# Side-chain changes in a minibinder designed against Helicobacter FliW

The target was FliW, a flagellar biosynthesis protein from an unclassified Helicobacter. The site spanned several strands and their neighboring loops and short helices, and the binder, a 67-residue miniprotein, faced it mainly with its third helix. All structures and binding outcomes were computed, not measured.

Target sequence: MIFEIVSPILGFEDIKVLELKKIDDFFVNITTNNGLSWTLVNPFVLRKYSFDIPLYAQILLDMQKDSSIEVYCMVVLQNPLEDSKVNFLAPLIFNMYNKKAIQVVFSSLDYPEFAKFQPLKEFVK

Starting binder: MSKMEKILKELSEDIQRLLEEEGKSEEEVFDIAMEKMKKKAKDLSYSEIKNIVKTHLLAVIFRRKRQ

A model of the two together, with the target as the first chain:
Amino acid sequence: MIFEIVSPILGFEDIKVLELKKIDDFFVNITTNNGLSWTLVNPFVLRKYSFDIPLYAQILLDMQKDSSIEVYCMVVLQNPLEDSKVNFLAPLIFNMYNKKAIQVVFSSLDYPEFAKFQPLKEFVK
Amino acid sequence: MSKMEKILKELSEDIQRLLEEEGKSEEEVFDIAMEKMKKKAKDLSYSEIKNIVKTHLLAVIFRRKRQ
Repeated sequence: MIFEIVSPILGFEDIKVLELKKIDDFFVNITTNNGLSWTLVNPFVLRKYSFDIPLYAQILLDMQKDSSIEVYCMVVLQNPLEDSKVNFLAPLIFNMYNKKAIQVVFSSLDYPEFAKFQPLKEFVK
Repeated sequence: MSKMEKILKELSEDIQRLLEEEGKSEEEVFDIAMEKMKKKAKDLSYSEIKNIVKTHLLAVIFRRKRQ
């Protein structure tokens, strides 16, 4: 499933397209038009997770009243893999209707319950 | 099912077998899976294959610990 990136991802401004591949109910792999690949996780199956989508992001995603939205957080892979961490401050938001995607970066001041490097092992209990 | 979807399904099954039935370490499973994927997914870069393998390995490990 292929998505257009509608705002530059910080540090990766030449990425325009993502291919999203679901692995299971938790993990997703994405590949980029320049050959990079990232691991994402569904945050809603891990913890209580909610945020307000900023107006600028709603406009760029062309969100409709009936839009189907999926949200995934980046996983920072570690060695060993069980020490991998999740970035809850910078979710990727996918409009499943029109195939647009954006990354939003939140402040920990606005969302003190979100961490940039929260251990994935905290969610296996 | 596409060729890639079949390859990825087999990858998940192989990882699960190597960890659970053969008792191999995470590092051993990674090395075995990388060699197999390099042969089966020749159109993918090493970096793409590496991340795909690590993601599938993580998915199996995480699922087992939640059971």

Every change was made in the binder, and each variant was compared with the parent sequence, the best design up to that point.

## Variant 1

Applied to the starting binder, p.Glu26Ser/p.Leu58Phe yielded a far looser predicted binder. Glu26, in helix 2, had touched target Pro80 and Leu81 and hydrogen-bonded to the Leu81 backbone. Leu58, in helix 3, had nestled against target Phe27, Leu81 and Leu120. No reliable pose emerged; serine may have been too short, or phenylalanine too bulky.

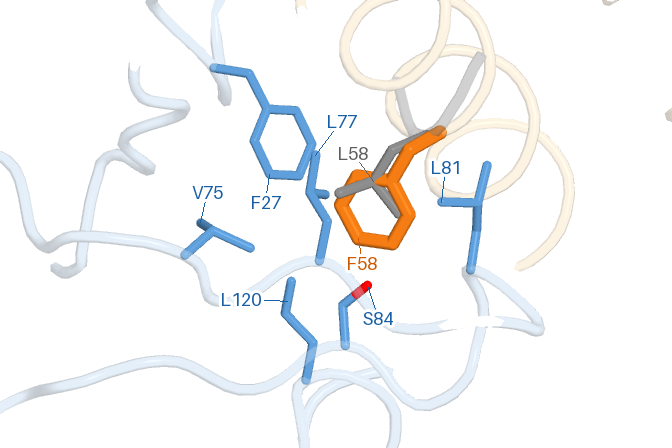
p.Leu58Phe near target Phe27, Leu81 and Leu120, with the old side chain gray, the new one orange and target residues blue. Dashes in these pictures mark polar contacts in a single prediction; only those that persist from model to model count as bonds in the text.

## Variant 2

The predicted verdict on p.Leu58Val was a loss. Valine kept target Phe27 and Leu81 but no longer reached Leu120, suggesting that leucine's length mattered in this hydrophobic patch. New contacts elsewhere, including a hydrogen bond from binder Thr55 to target Asn29, did not compensate.

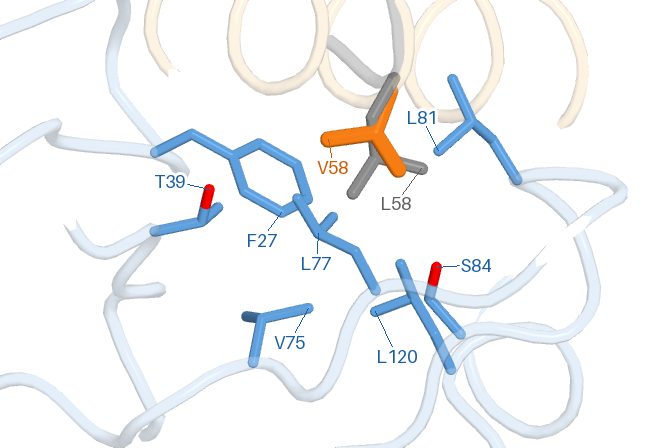
p.Leu58Val with target Phe27, Leu81 and Leu120.

## Variant 3

Modeling suggested that, upon p.Asn51Gly, the binder gained affinity. In helix 3, Asn51 had hydrogen-bonded to target Ser37 and Thr39 and touched Trp38. Glycine instead bonded through its backbone to target Asn29, while binder Thr55 left target Ile23 and also bonded to Asn29. Removing the side chain may have let the helix settle closer to the strands. This variant became the parent sequence.

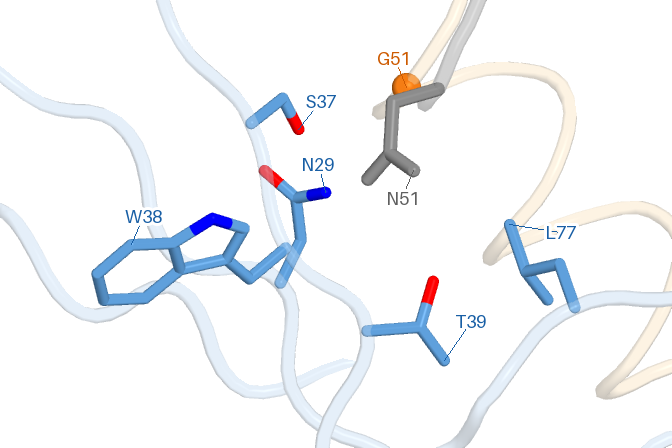
p.Asn51Gly with target Asn29, Ser37, Trp38 and Thr39.

## Variant 4

Given p.Lys54Glu/p.Ala59Lys, the variant was expected to fall far short of the parent sequence. Lys54 had lain against target Leu77 and Leu81, and Ala59 against target Phe27. The complex could not be modeled confidently. Either change could have brought charge too near these nonpolar groups.

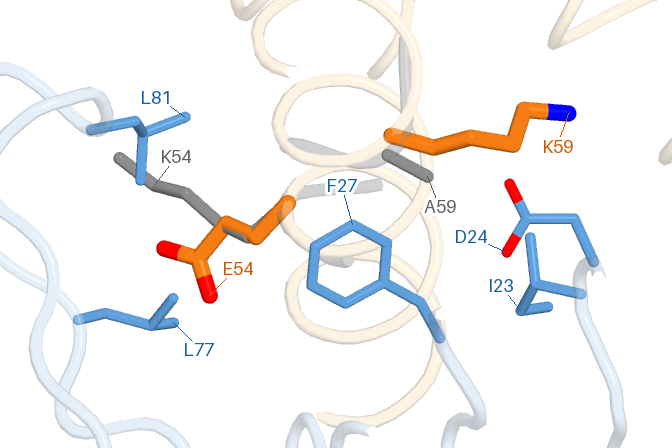
p.Lys54Glu/p.Ala59Lys with target Phe27, Leu77 and Leu81.

## Variant 5

Once p.Thr55Val/p.Phe62Arg/p.Arg63Tyr was introduced, the design became a much weaker predicted binder, with no dependable pose. Valine could not reproduce Thr55's hydrogen bonds to target Asn29 and Thr39. Phe62 had sat among target Phe26, Phe27, Leu46, Leu120, Phe123 and Val124, probably a poor setting for a charge. Arg63 had only grazed target Asp24. The three effects could not be separated.

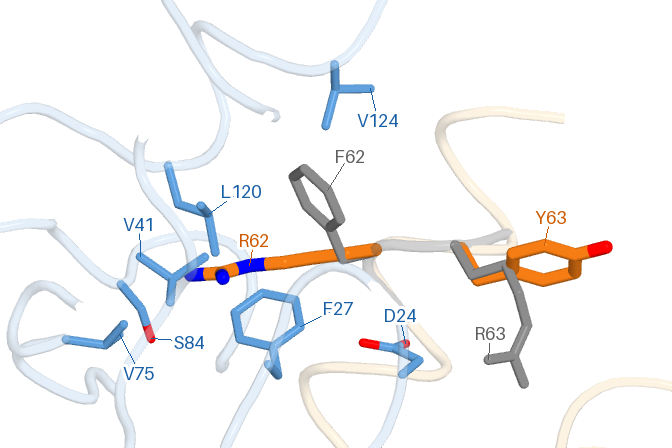
p.Phe62Arg/p.Arg63Tyr, laid onto the parent's pose, with target Asp24, Phe27, Leu120 and Val124.

## Variant 6

Predicted binding after p.Phe62Leu was much weaker. Of the ring's target partners, leucine retained only Phe27 and Leu120. Binder Lys65 also lost target Val124, and binder Arg66 lost its hydrogen bond to the target Phe123 backbone. Hydrophobicity alone was apparently insufficient to fill this pocket.

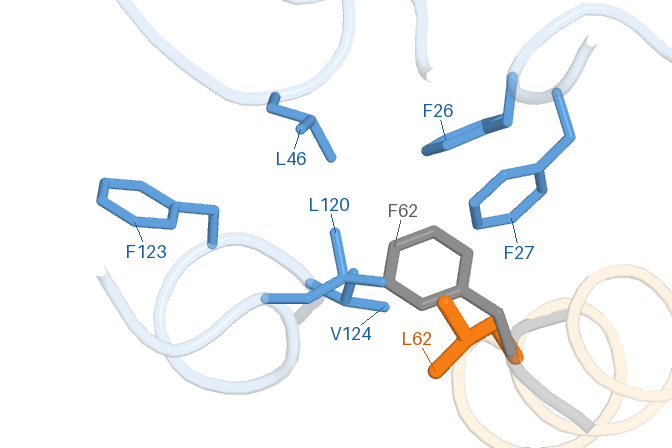
p.Phe62Leu with target Phe26, Phe27, Leu46, Leu120, Phe123 and Val124.

## Variant 7

Applying p.Gly51Thr/p.Ala59Ile/p.Phe62Trp yielded a far looser binder in the model. Thr51 traded the bond to target Asn29 for one to the Ser37 backbone. Ile59 added target Ile23 and Asp24, and Trp62 kept every pocket partner except Phe123. The contacts did not explain so large a loss, although three larger side chains may have crowded the interface.

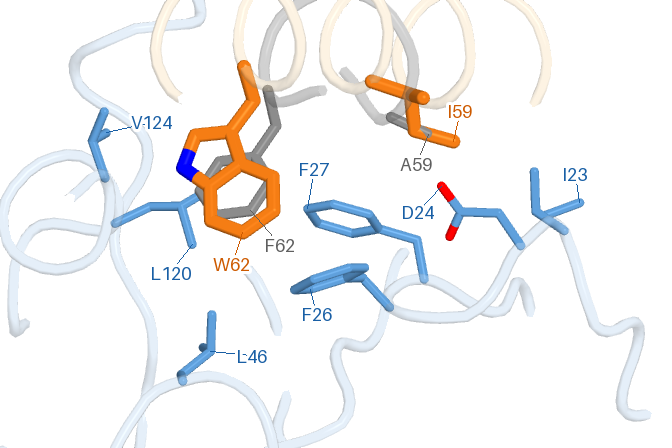
p.Ala59Ile/p.Phe62Trp with target Ile23, Asp24, Phe26, Phe27 and Leu120.

## Variant 8

For p.Glu26Asn/p.Leu57Lys/p.Leu58Val, the computed verdict was a large loss, without a trustworthy pose. All three original residues had touched target Leu81. Val58 had already been unfavorable alone, and shortening residue 26 or charging residue 57 may have further eroded the packing around Leu81.

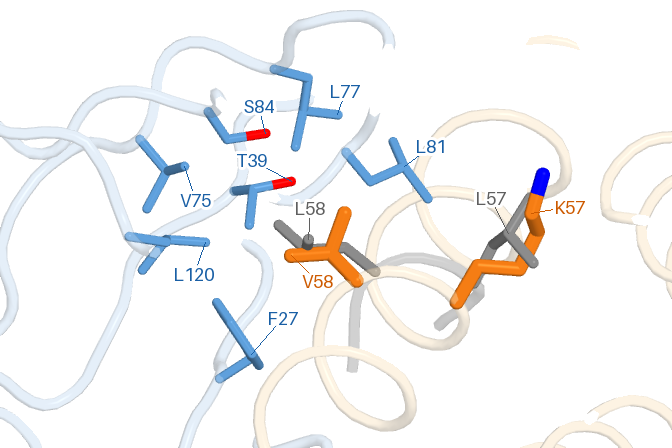
p.Leu57Lys/p.Leu58Val with target Phe27, Leu81 and Leu120.

## Variant 9

Modeling suggested that, upon p.Glu48Asp/p.Leu57Lys/p.Leu58Tyr, the binder lost much of its affinity. Glu48, in helix 3, had rested on target Thr31 and Gly35, which aspartate might not reach. Lysine and tyrosine brought polar groups toward the hydrophobic patch around target Leu81. No pose was convincing, so the cause remained uncertain.

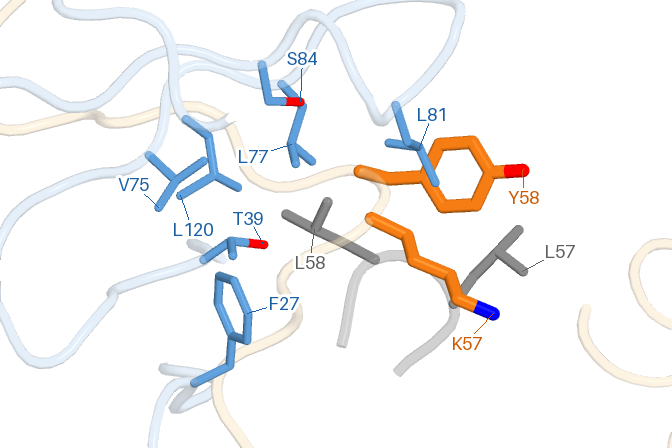
p.Leu57Lys/p.Leu58Tyr, laid onto the parent's pose, with target Phe27, Leu81 and Leu120.

## Variant 10

Given p.Leu58Asn/p.Ala59Met/p.Gln67Met, the variant was expected to bind far less well than the parent sequence. Its placement was unresolved. The terminal Gln67 had made no steady contact, so a polar amide at 58 or added bulk at 59, both beside target Phe27, seemed likelier causes.

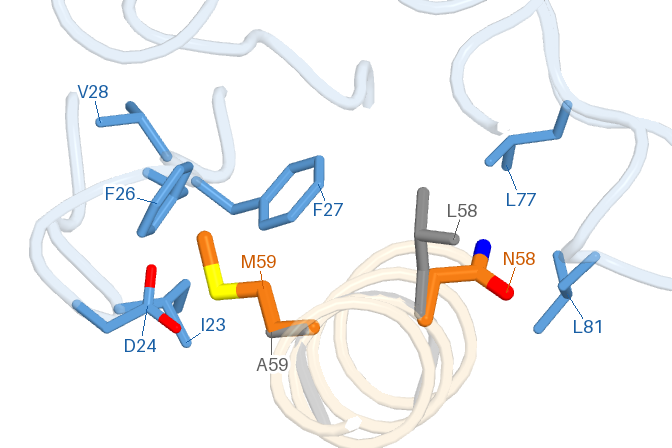
p.Leu58Asn/p.Ala59Met, laid onto the parent's pose, with target Ile23, Phe27 and Leu81.

## Variant 11

With p.Glu26Gln/p.Ser47Ala/p.Glu48Gln, the design became a tighter predicted binder. Gln26 kept the bond to the target Leu81 backbone and added one to target Glu82, which lost its salt bridge to binder Lys65. Ala47 gave up a hydrogen bond to the target Gly35 backbone, while Gln48 added contact with target Leu36 and a bond to the Thr32 backbone. Unlike glutamate, glutamine can donate hydrogen bonds, which plausibly helped, though no change was tested alone. All three were carried forward.

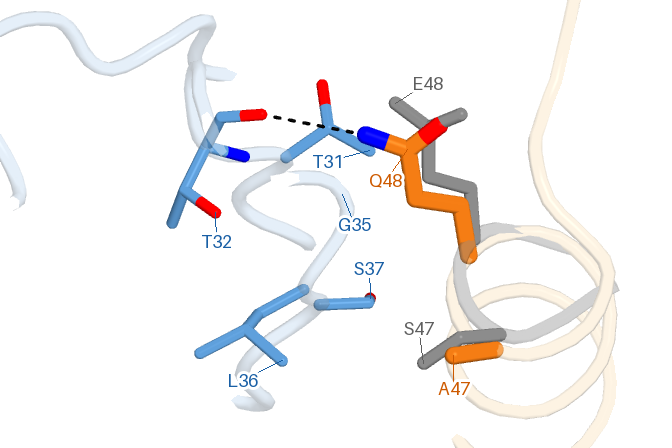
p.Ser47Ala/p.Glu48Gln with target Thr31, Thr32, Gly35, Leu36 and Ser37.

## Variant 12

Predicted binding after p.Ser45Thr/p.Lys65Leu was stronger. Thr45, in the loop before helix 3, kept serine's hydrogen bond to the target Gly35 backbone and added packing there. Leu65 touched target Glu82 and Val124, as lysine had, while binder Phe62 lost target Phe123. Threonine's extra methyl or removal of an unpaired charge may have helped. Both changes joined the parent sequence.

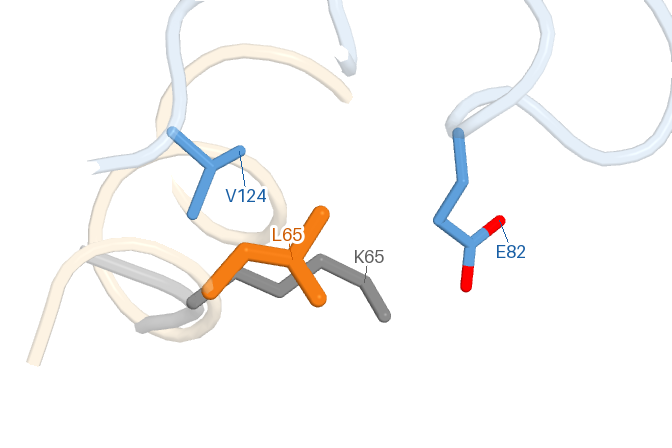
p.Lys65Leu with target Glu82 and Val124.

## Variant 13

Applied to this parent, p.Ile15Leu/p.Glu27Asp yielded a roughly equivalent predicted binder. Residue 15, in helix 1, stayed clear of the target, and Asp27, in helix 2, merely brushed target Asn79. Neither change was kept.

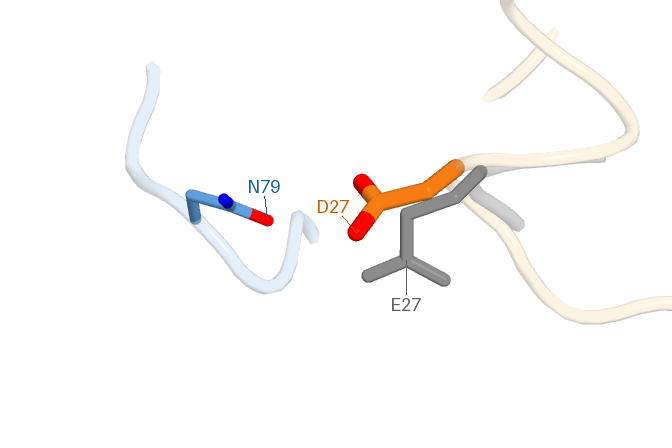
p.Glu27Asp with target Asn79.

## Variant 14

The predicted verdict on p.Ala47Leu/p.His56Tyr/p.Leu65Ala was neutral. Residue 47 remained marginal, and Tyr56 touched target Ile23 as histidine had. Ala65 kept target Val124 but lost Glu82, while binder Phe62 regained target Phe123. These positions seemed tolerant, although opposing effects could have canceled. The parent sequence was retained.

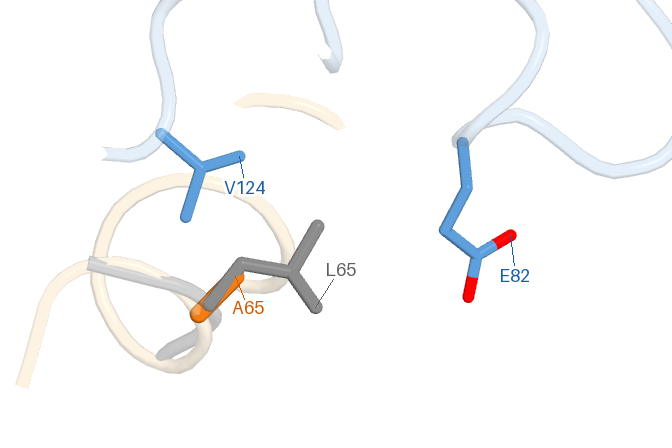
p.Leu65Ala with target Glu82 and Val124.

## Variant 15

Modeling suggested that, upon p.Glu27Asp alone, the binder retained about the same affinity. Neither acidic side chain touched the target steadily, and the change was not kept.

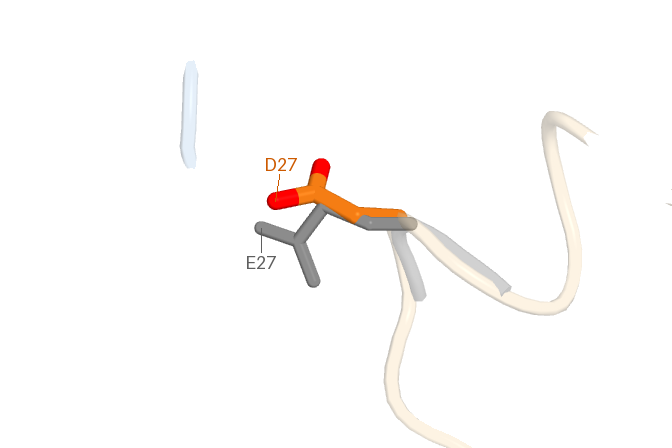
p.Glu27Asp, with no target residue close enough to draw.

## Variant 16

Given p.Ile52Glu/p.Leu58Gly, the variant was expected to fall well below the parent sequence in binding. Ile52 had only skimmed target Asn29, Thr31 and Ser37. Glycine removed the side chain that had joined target Phe27, Leu81 and Leu120, and may have loosened helix 3. That seemed the likelier cause, but no credible pose was available to check it.

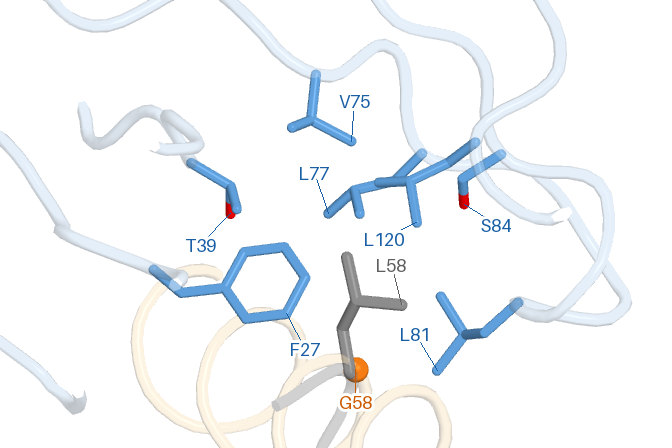
p.Leu58Gly with target Phe27, Leu81 and Leu120.

## Final design and target preferences

Variant 12 was the best design, with a confidently modeled interface and far stronger predicted binding than the start. It carried p.Glu26Gln/p.Ser45Thr/p.Ser47Ala/p.Glu48Gln/p.Asn51Gly/p.Lys65Leu.

Final binder: MSKMEKILKELSEDIQRLLEEEGKSQEEVFDIAMEKMKKKAKDLTYAQIKGIVKTHLLAVIFRRLRQ

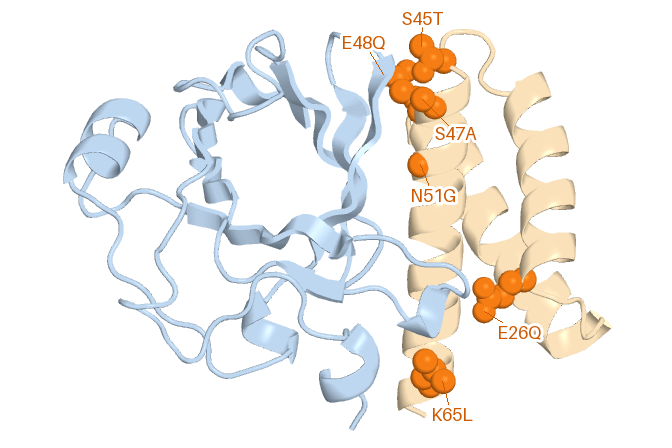
The final complex, with the target pale blue, the binder pale orange and side chains differing from the start as orange spheres.

The predictions favored two hydrophobic anchors on binder helix 3: Leu58 against target Phe27, Leu81 and Leu120, and Phe62 in the pocket lined by target Phe26, Phe27, Leu46, Leu120 and Val124. Shrinking either alone was unfavorable, and no variant with a larger or polar replacement matched its parent.

They also favored glycine at binder position 51, which joined Thr55 in hydrogen bonding to target Asn29. At the edges, the preferred combinations had hydrogen-bond donors at binder positions 26, 45 and 48, and an uncharged residue at 65. Acidic Glu54, charged Lys57 and anything larger than Ala59 in the binder appeared best avoided, although these were tested only alongside other changes.